An asparagine sits in a short loop between a strand and a helix of PqqD, a bacterial peptide chaperone for pyrroloquinoline quinone biosynthesis. Beside it lie an exposed strand edge and a leucine-rich patch, the site addressed here by an 89-residue minibinder.

Target sequence: MPSIGEIRSPGASTDRMMSDLHLPRLGRGVRLKYDPVRQTQMLLRPEGALALNSSATVVLELCDGKRTVQEIIAELEAKYESTDIADDIRDLLASLAELGVVVYADR

Starting binder: RLKFGFILIRFRRVKKKGSVRVIAPNGKHYRFFMVAGQTKKEAEEDLIDFLKQHPKFFSDEEIRRLATSLADLIFKNDNIEIEIEIYQR

In silico complex, binder last:
Amino acid sequence: MPSIGEIRSPGASTDRMMSDLHLPRLGRGVRLKYDPVRQTQMLLRPEGALALNSSATVVLELCDGKRTVQEIIAELEAKYESTDIADDIRDLLASLAELGVVVYADR
Amino acid sequence: RLKFGFILIRFRRVKKKGSVRVIAPNGKHYRFFMVAGQTKKEAEEDLIDFLKQHPKFFSDEEIRRLATSLADLIFKNDNIEIEIEIYQR
Repeated sequence: MPSIGEIRSPGASTDRMMSDLHLPRLGRGVRLKYDPVRQTQMLLRPEGALALNSSATVVLELCDGKRTVQEIIAELEAKYESTDIADDIRDLLASLAELGVVVYADR
Repeated sequence: RLKFGFILIRFRRVKKKGSVRVIAPNGKHYRFFMVAGQTKKEAEEDLIDFLKQHPKFFSDEEIRRLATSLADLIFKNDNIEIEIEIYQR
């Protein structure tokens, strides 16, 4: 019989592989707006705004509903010549999904 | 090391601007309120001072630009205050 801890803590690599297959996109009514004069990137929503730092902005520019999370990570690892940003990208996308800024298009 | 971060800014409709700055109990939420009669430049400088307390993934230049954008937004709308929520990763 599986323990409660086993049910509550599924294997991290299995959860990561499942979430890596998702196709993130911007949620309904979320628009990426760049201000070229102030060089500020803001996502506008009816009830507020998100201000993103430069690296988070690059992640969201790749959220087109046609790239998997795995593909976004691979592209950015190549761009930044880094192999230790994958969990940071996953955590960012998870936080934005909780807020409805990012949604997953499984098609 | 690269940092991936954002802040959430909630717009609140108010009858009159001006109130008390309150720190949320869990330490993640800070409220920033405009003082009545404050100029846009004074508000911008207050926003810079506030945002510098949480500069983990924003440069000083990014903070300055954000403060300018927020001050512009607030001063174009007579009945809006902002509440800033900081998400750290």

That asparagine is the target's Asn53. The binder's first strand pairs with the target backbone from Glu47 to Asn53, and the starting design is the first baseline. All structures and outcomes here come from computation, not from an assay.

## Variant 1: I7T

I7T underperforms in silico. The binder's Ile7, in the first strand, shares backbone hydrogen bonding with the target's Ala51 and rests against it. Threonine keeps the branched shape but is smaller and polar, which may weaken that packing. The variant cannot be placed reliably.

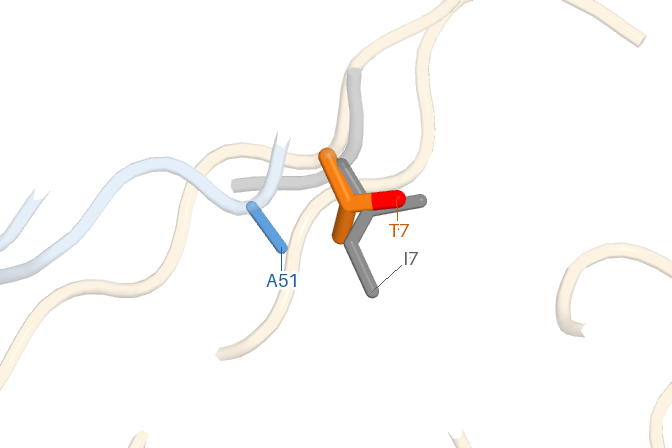
I7T beside the target's Ala51, with the old side chain gray, the new one orange and target residues blue. The close-ups each come from a single predicted structure, whose polar contacts are dashed; some don't hold up in repeat predictions, and the text doesn't count them.

## Variant 2: F4Y, F58H

Together, F4Y and F58H are computed to be unfavorable. The binder's loop residue Phe4 nestles among the target's Ser55, Val59, Ile85, Asp88, Ile89 and Leu92, while Phe58, in another loop, covers the target's Leu52 and Asn53. Both mutations add polarity, and either could explain the loss. The new pose is uncertain.

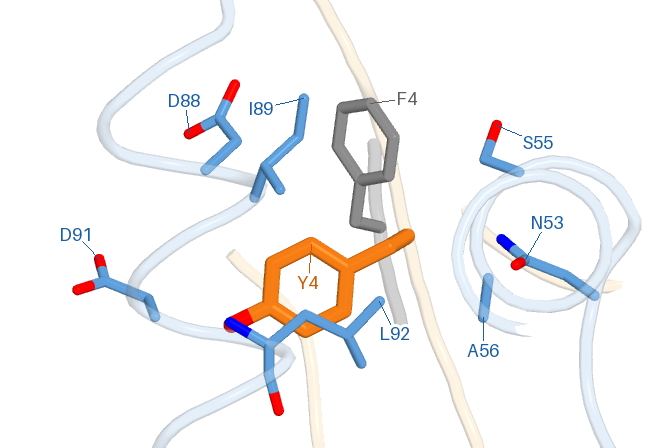
F4Y with the target's Ser55, Asp88, Ile89 and Leu92.

## Variant 3: F6I, E62A, L66A

This triple mutant is predicted to bind far worse. The binder's strand residue Phe6 lies against the target's Leu50, Leu52, Leu92, Ser95, Leu96 and Leu99, a patch that isoleucine may fill poorly. In the binder's second helix, Glu62 hydrogen-bonds to the target's Ser54, and Leu66 grazes Thr40 and Ala51. No dependable pose emerges, and the effects cannot be separated.

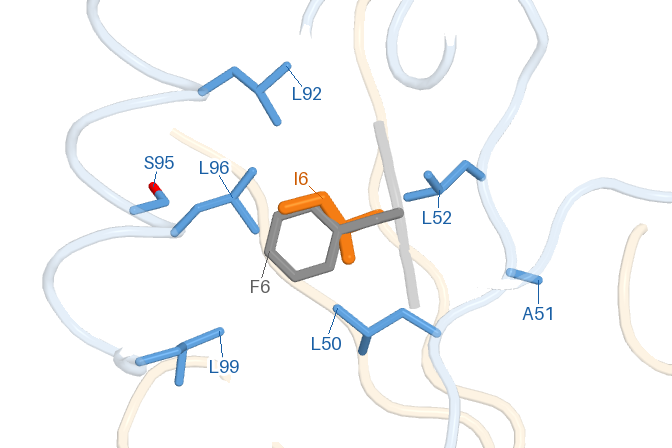
F6I amid the target's Leu50, Leu52, Leu92, Leu96 and Leu99.

## Variant 4: R1E

R1E makes essentially no difference in silico and is not kept. The binder's terminal Arg1 forms a salt bridge with the target's Asp88, whereas glutamate finds no lasting partner. Tolerance of a charge reversal suggests that this bridge contributes little.

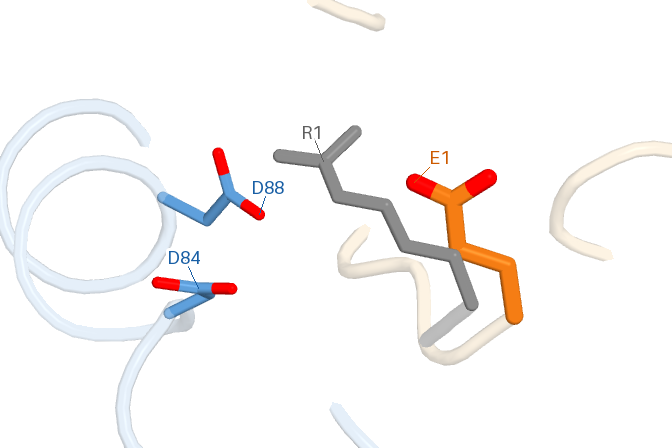
R1E near the target's Asp84 and Asp88.

## Variant 5: L8A, E62Q, L66P

The combination of L8A, E62Q and L66P is computed to be strongly unfavorable. The binder's strand residue Leu8 leans on the target's Leu50, which alanine may not reach. Position 62 loses its charge, and proline at 66 could disrupt the binder's second helix. The pose is unresolved, and no single cause is isolated.

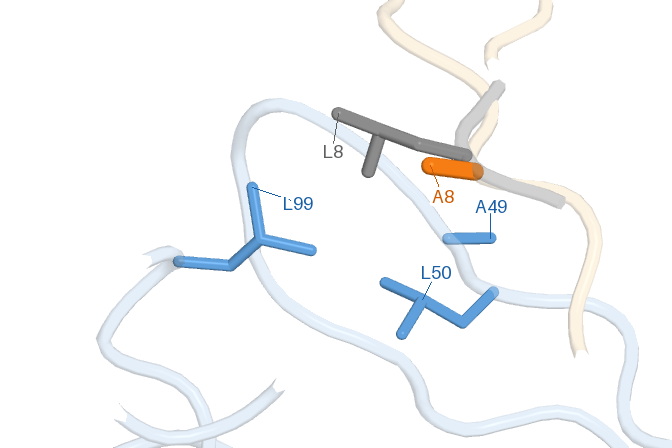
L8A with the target's Ala49, Leu50 and Leu99.

## Variant 6: I7E

I7E underperforms by a wide margin in silico, with no trustworthy pose. Glutamate puts a charge where the binder's Ile7 meets the target's Ala51. Read alongside threonine, this suggests that the position prefers a nonpolar side chain, whether for the interface or for the binder's own fold.

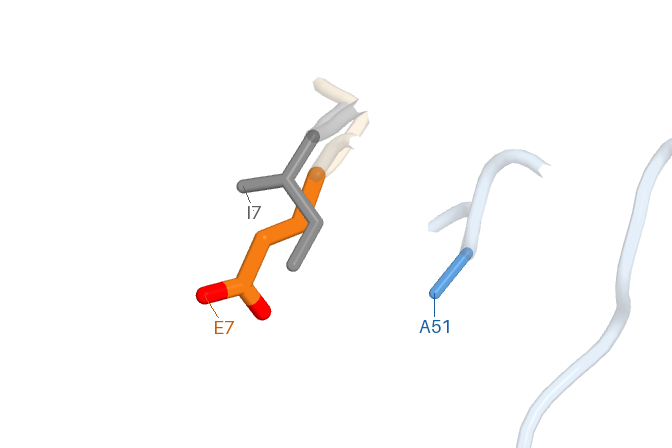
I7E next to the target's Ala51.

## Variant 7: R89N

With R89N, predicted binding is about unchanged, and the baseline stays. The binder's terminal Arg89 touches the target's Asp91 and hydrogen-bonds to Ser95. The shorter asparagine rests on the target's Asp88 instead, apparently an even trade.

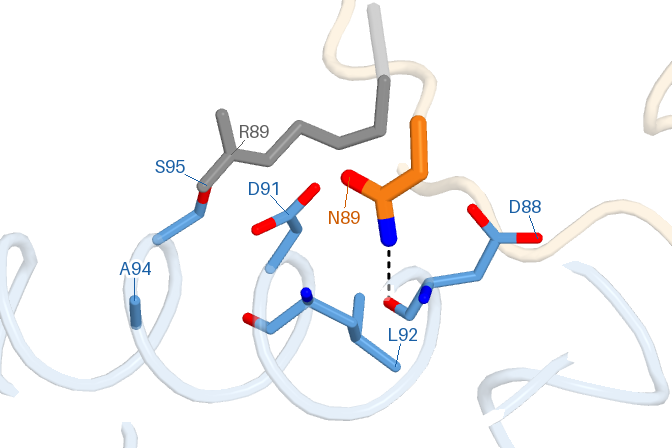
R89N with the target's Asp88, Asp91 and Ser95.

## Variant 8: F4V

F4V is predicted to bind worse. Valine stays hydrophobic but probably cannot span the target's Val59, Ile85, Ile89 and Leu92 as the binder's Phe4 does. Size thus seems to matter here, although the variant's placement is too uncertain to show which contacts go.

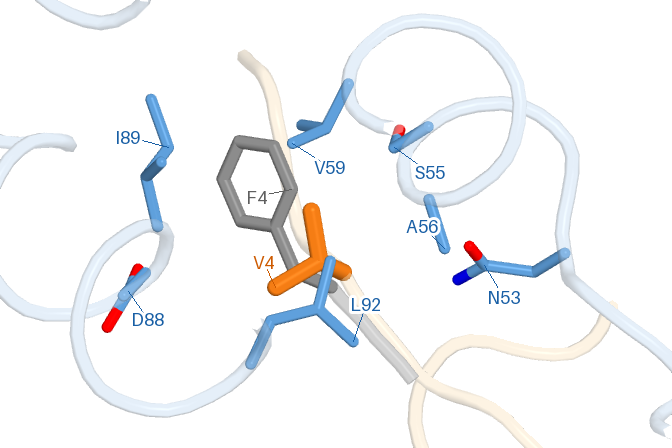
F4V among the target's Val59, Ile89 and Leu92.

## Variant 9: E62Q

E62Q outperforms the baseline in silico and replaces it. The binder's Glu62 hydrogen-bonds to the target's Ser54, while Gln62 lies against the target's Gln39 and bonds to its backbone. An amide can donate hydrogen bonds, which a carboxylate cannot, and this may allow the switch. Variant 5 also carried this mutation, so its companions probably caused that loss.

Elsewhere, the binder's Leu8 reaches the target's Leu99, Tyr87 meets Ser95, and Arg89 forms a salt bridge with Asp91. The binder's Phe11 stops packing against the target's Glu47, and Phe57 loses its backbone hydrogen bond to Asn53.

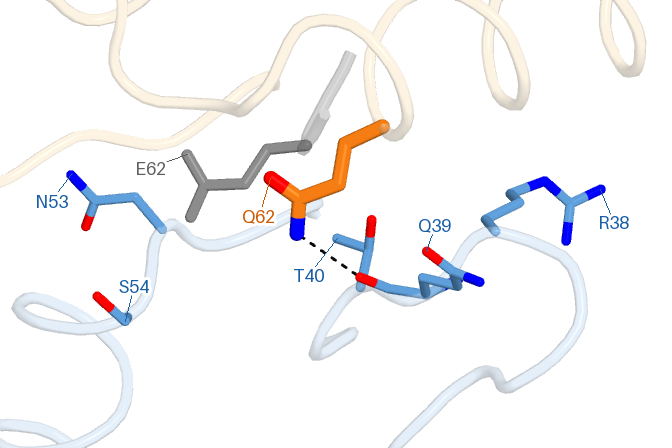
E62Q with the target's Gln39 and Ser54.

## Variant 10: F6Y, F57H, F58M

This set is predicted to bind much worse and yields no reliable pose. F6Y brings a hydroxyl to the target's leucine patch. The binder's loop residues Phe57 and Phe58 both touch the target's Asn53, with Phe58 also covering Ala51 and Leu52. Histidine is more polar and methionine lacks a flat ring, so any of the three could contribute.

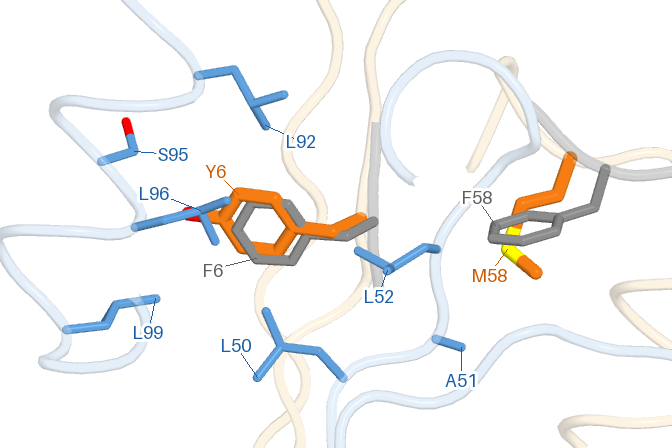
F6Y and F58M with the target's Leu50, Ala51, Leu52 and Leu92.

## Variant 11: K41E, F57N, R65F

K41E, F57N and R65F jointly underperform in silico, by a large amount. The binder's Arg65, in its second helix, hydrogen-bonds to the backbone of the target's Val37 and lies along Arg38 and Gln39. Phenylalanine cannot make that bond and only brushes the target's Met42 and Ala49 to Ala51.

The binder's Asn57 hardly reaches the target's Asn53, and position 41, in the first helix, has no stable contact in either form. The binder also loses the bond from Ser69 to the target's Arg38 and the contact of Tyr87 with Ser95. Weaker anchoring of the second helix is a plausible, unisolated cause.

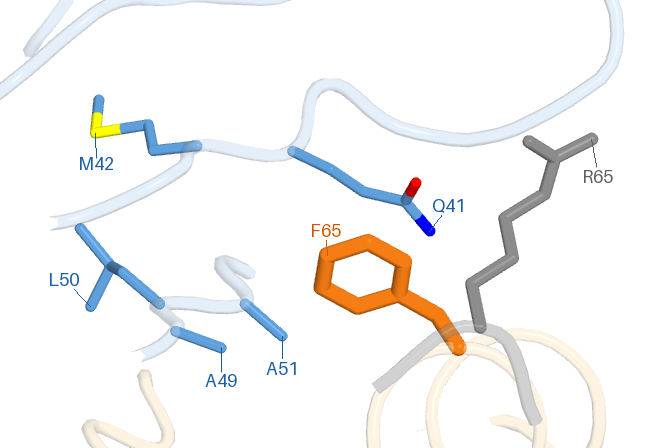
R65F near the target's Met42, Ala49, Leu50 and Ala51, with the old binder superposed on the new pose.

## Variant 12: G5S, R89N

G5S with R89N is computed to be favorable, and both enter the baseline. The binder's Ser5, in the first strand, keeps glycine's backbone bonding to the target's Asn53 and adds side-chain packing there. The binder's Phe57 trades packing on Asn53 for a backbone hydrogen bond to it.

At the binder's position 89, a salt bridge with the target's Asp91 gives way to hydrogen bonding and packing with Asp88. R89N alone was neutral on an earlier baseline, which hints at a role for serine, but G5S is never tried alone.

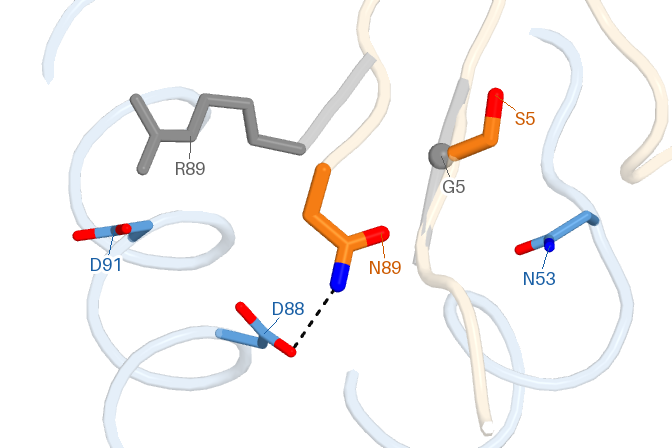
G5S and R89N with the target's Asn53, Asp88 and Asp91.

## Variant 13: K3D, F4M, F58A

These three mutations together are predicted to bind worse. In the binder's opening loop, Asp3 keeps Lys3's backbone bond to the target's Asn53 but not to Ser55. The binder's Met4 retains most of Phe4's neighbors but misses the target's Ile85, and Ala58 no longer reaches Ala51, Leu52 or Asn53.

The binder's Ser5 and Phe57 each give up a hydrogen bond to the target's Asn53. Gains from the binder's Leu2 to Asp88 and Ile7 to Ala51 apparently do not compensate.

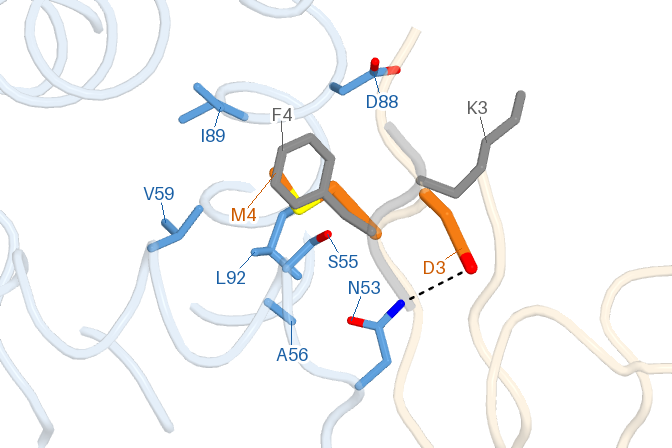
F4M and K3D with the target's Asn53, Ser55, Val59 and Leu92.

## Variant 14: R10L, F58M

R10L with F58M is computed to be highly unfavorable, leaving the pose in doubt. The binder's strand residue Arg10 sits near the target's Arg45, so removing its charge might be expected to ease repulsion. Methionine may cover the target's Ala51 to Asn53 less well than the binder's Phe58. Every variant altering that ring has underperformed, though always with other mutations present.

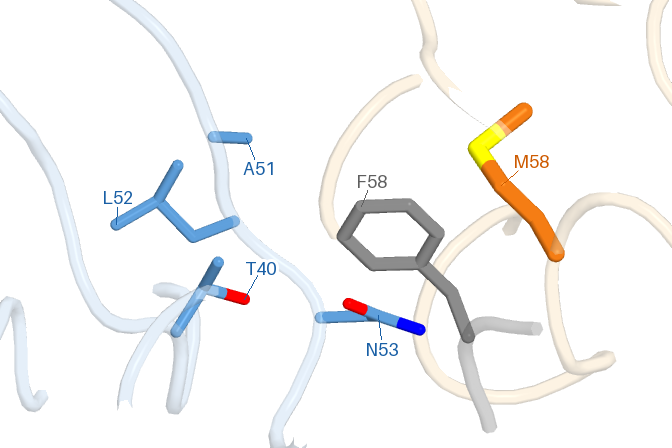
F58M near the target's Ala51, Leu52 and Asn53, with the variant superposed on the earlier design's pose.

## Variant 15: Y87K

Predicted binding is far worse with Y87K. The binder's Tyr87, in its fourth strand, rests on the target's Ser95, and lysine gives no settled pose. That modest contact does not explain so large a drop, and the ring may also support the binder's fold.

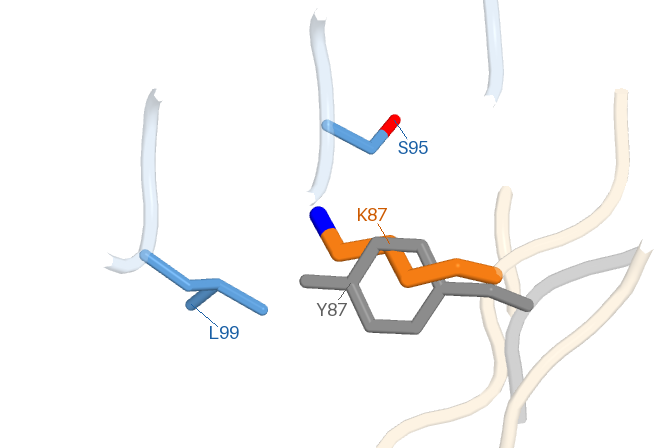
Y87K beside the target's Ser95 and Leu99.

## Variant 16: R1V, L2F, A24L

R1V, L2F and A24L together outperform the baseline in silico and are kept. The binder's Val1 gives up Arg1's bonds to the target's Asp84 and Asp88. Its loop neighbor Phe2 meets the target's Ser55, Tyr80 and Ile85, as Leu2 does, but the broader ring may fit more closely.

Position 24, in the binder's second strand, has no steady target contact before or after. The binder's Phe4 gains the target's Ala56, and Phe57 packs against Asn53 again. No one mutation can be credited.

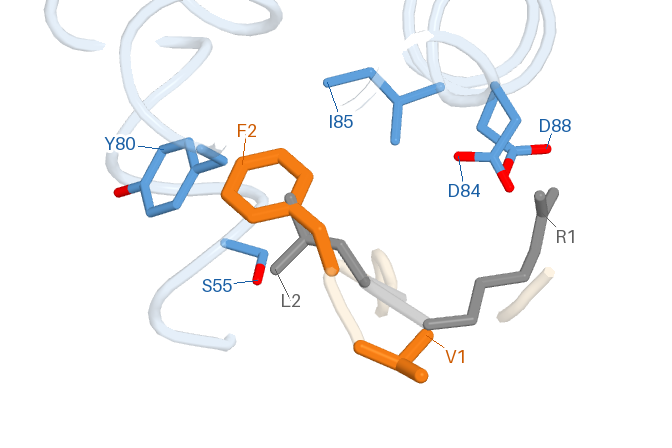
L2F and R1V with the target's Ser55, Tyr80, Asp84, Ile85 and Asp88.

## The resulting design

Variant 16 is the best overall, carrying R1V, L2F, G5S, A24L, E62Q and R89N. It is predicted to bind far better than the start, with a confidently modelled interface.

Final binder: VFKFSFILIRFRRVKKKGSVRVILPNGKHYRFFMVAGQTKKEAEEDLIDFLKQHPKFFSDEQIRRLATSLADLIFKNDNIEIEIEIYQN

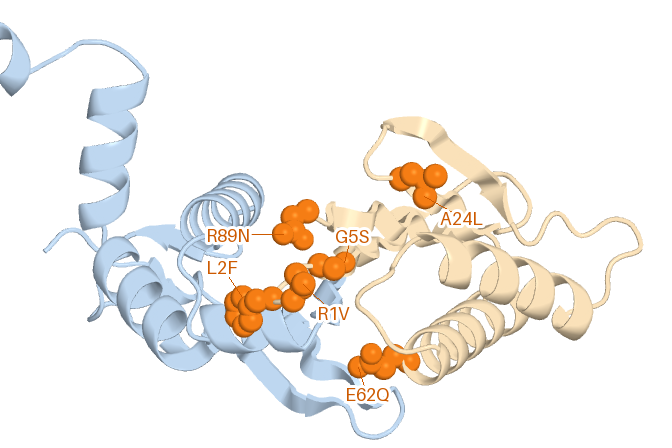
The whole final complex, with the target pale blue, the binder pale orange and side chains that differ from the start as orange spheres.

## What the target wants

The predictions favor a binder strand paired through positions 5, 7 and 9 with the target's Asn53, Ala51 and Ala49, with a nonpolar side chain at 7. They favor a large hydrophobic ring at binder position 4, against the target's Val59, Ile89 and Leu92, and retention of the binder's Tyr87. A neutral amide at binder position 62 suits the target's Gln39 backbone.

Evidence from combined mutations also supports keeping the binder's Phe6 and Leu8 on the leucine patch, Phe57 and Phe58 around the target's Asn53, and Arg65 by its Val37. The binder's Phe2 and Ser5 belong to favorable combinations, while salt bridges at its termini appear dispensable. The predictions argue against threonine or glutamate at binder position 7, valine at 4 and lysine at 87, and more tentatively against shrinking or adding polarity to the other hydrophobic anchors.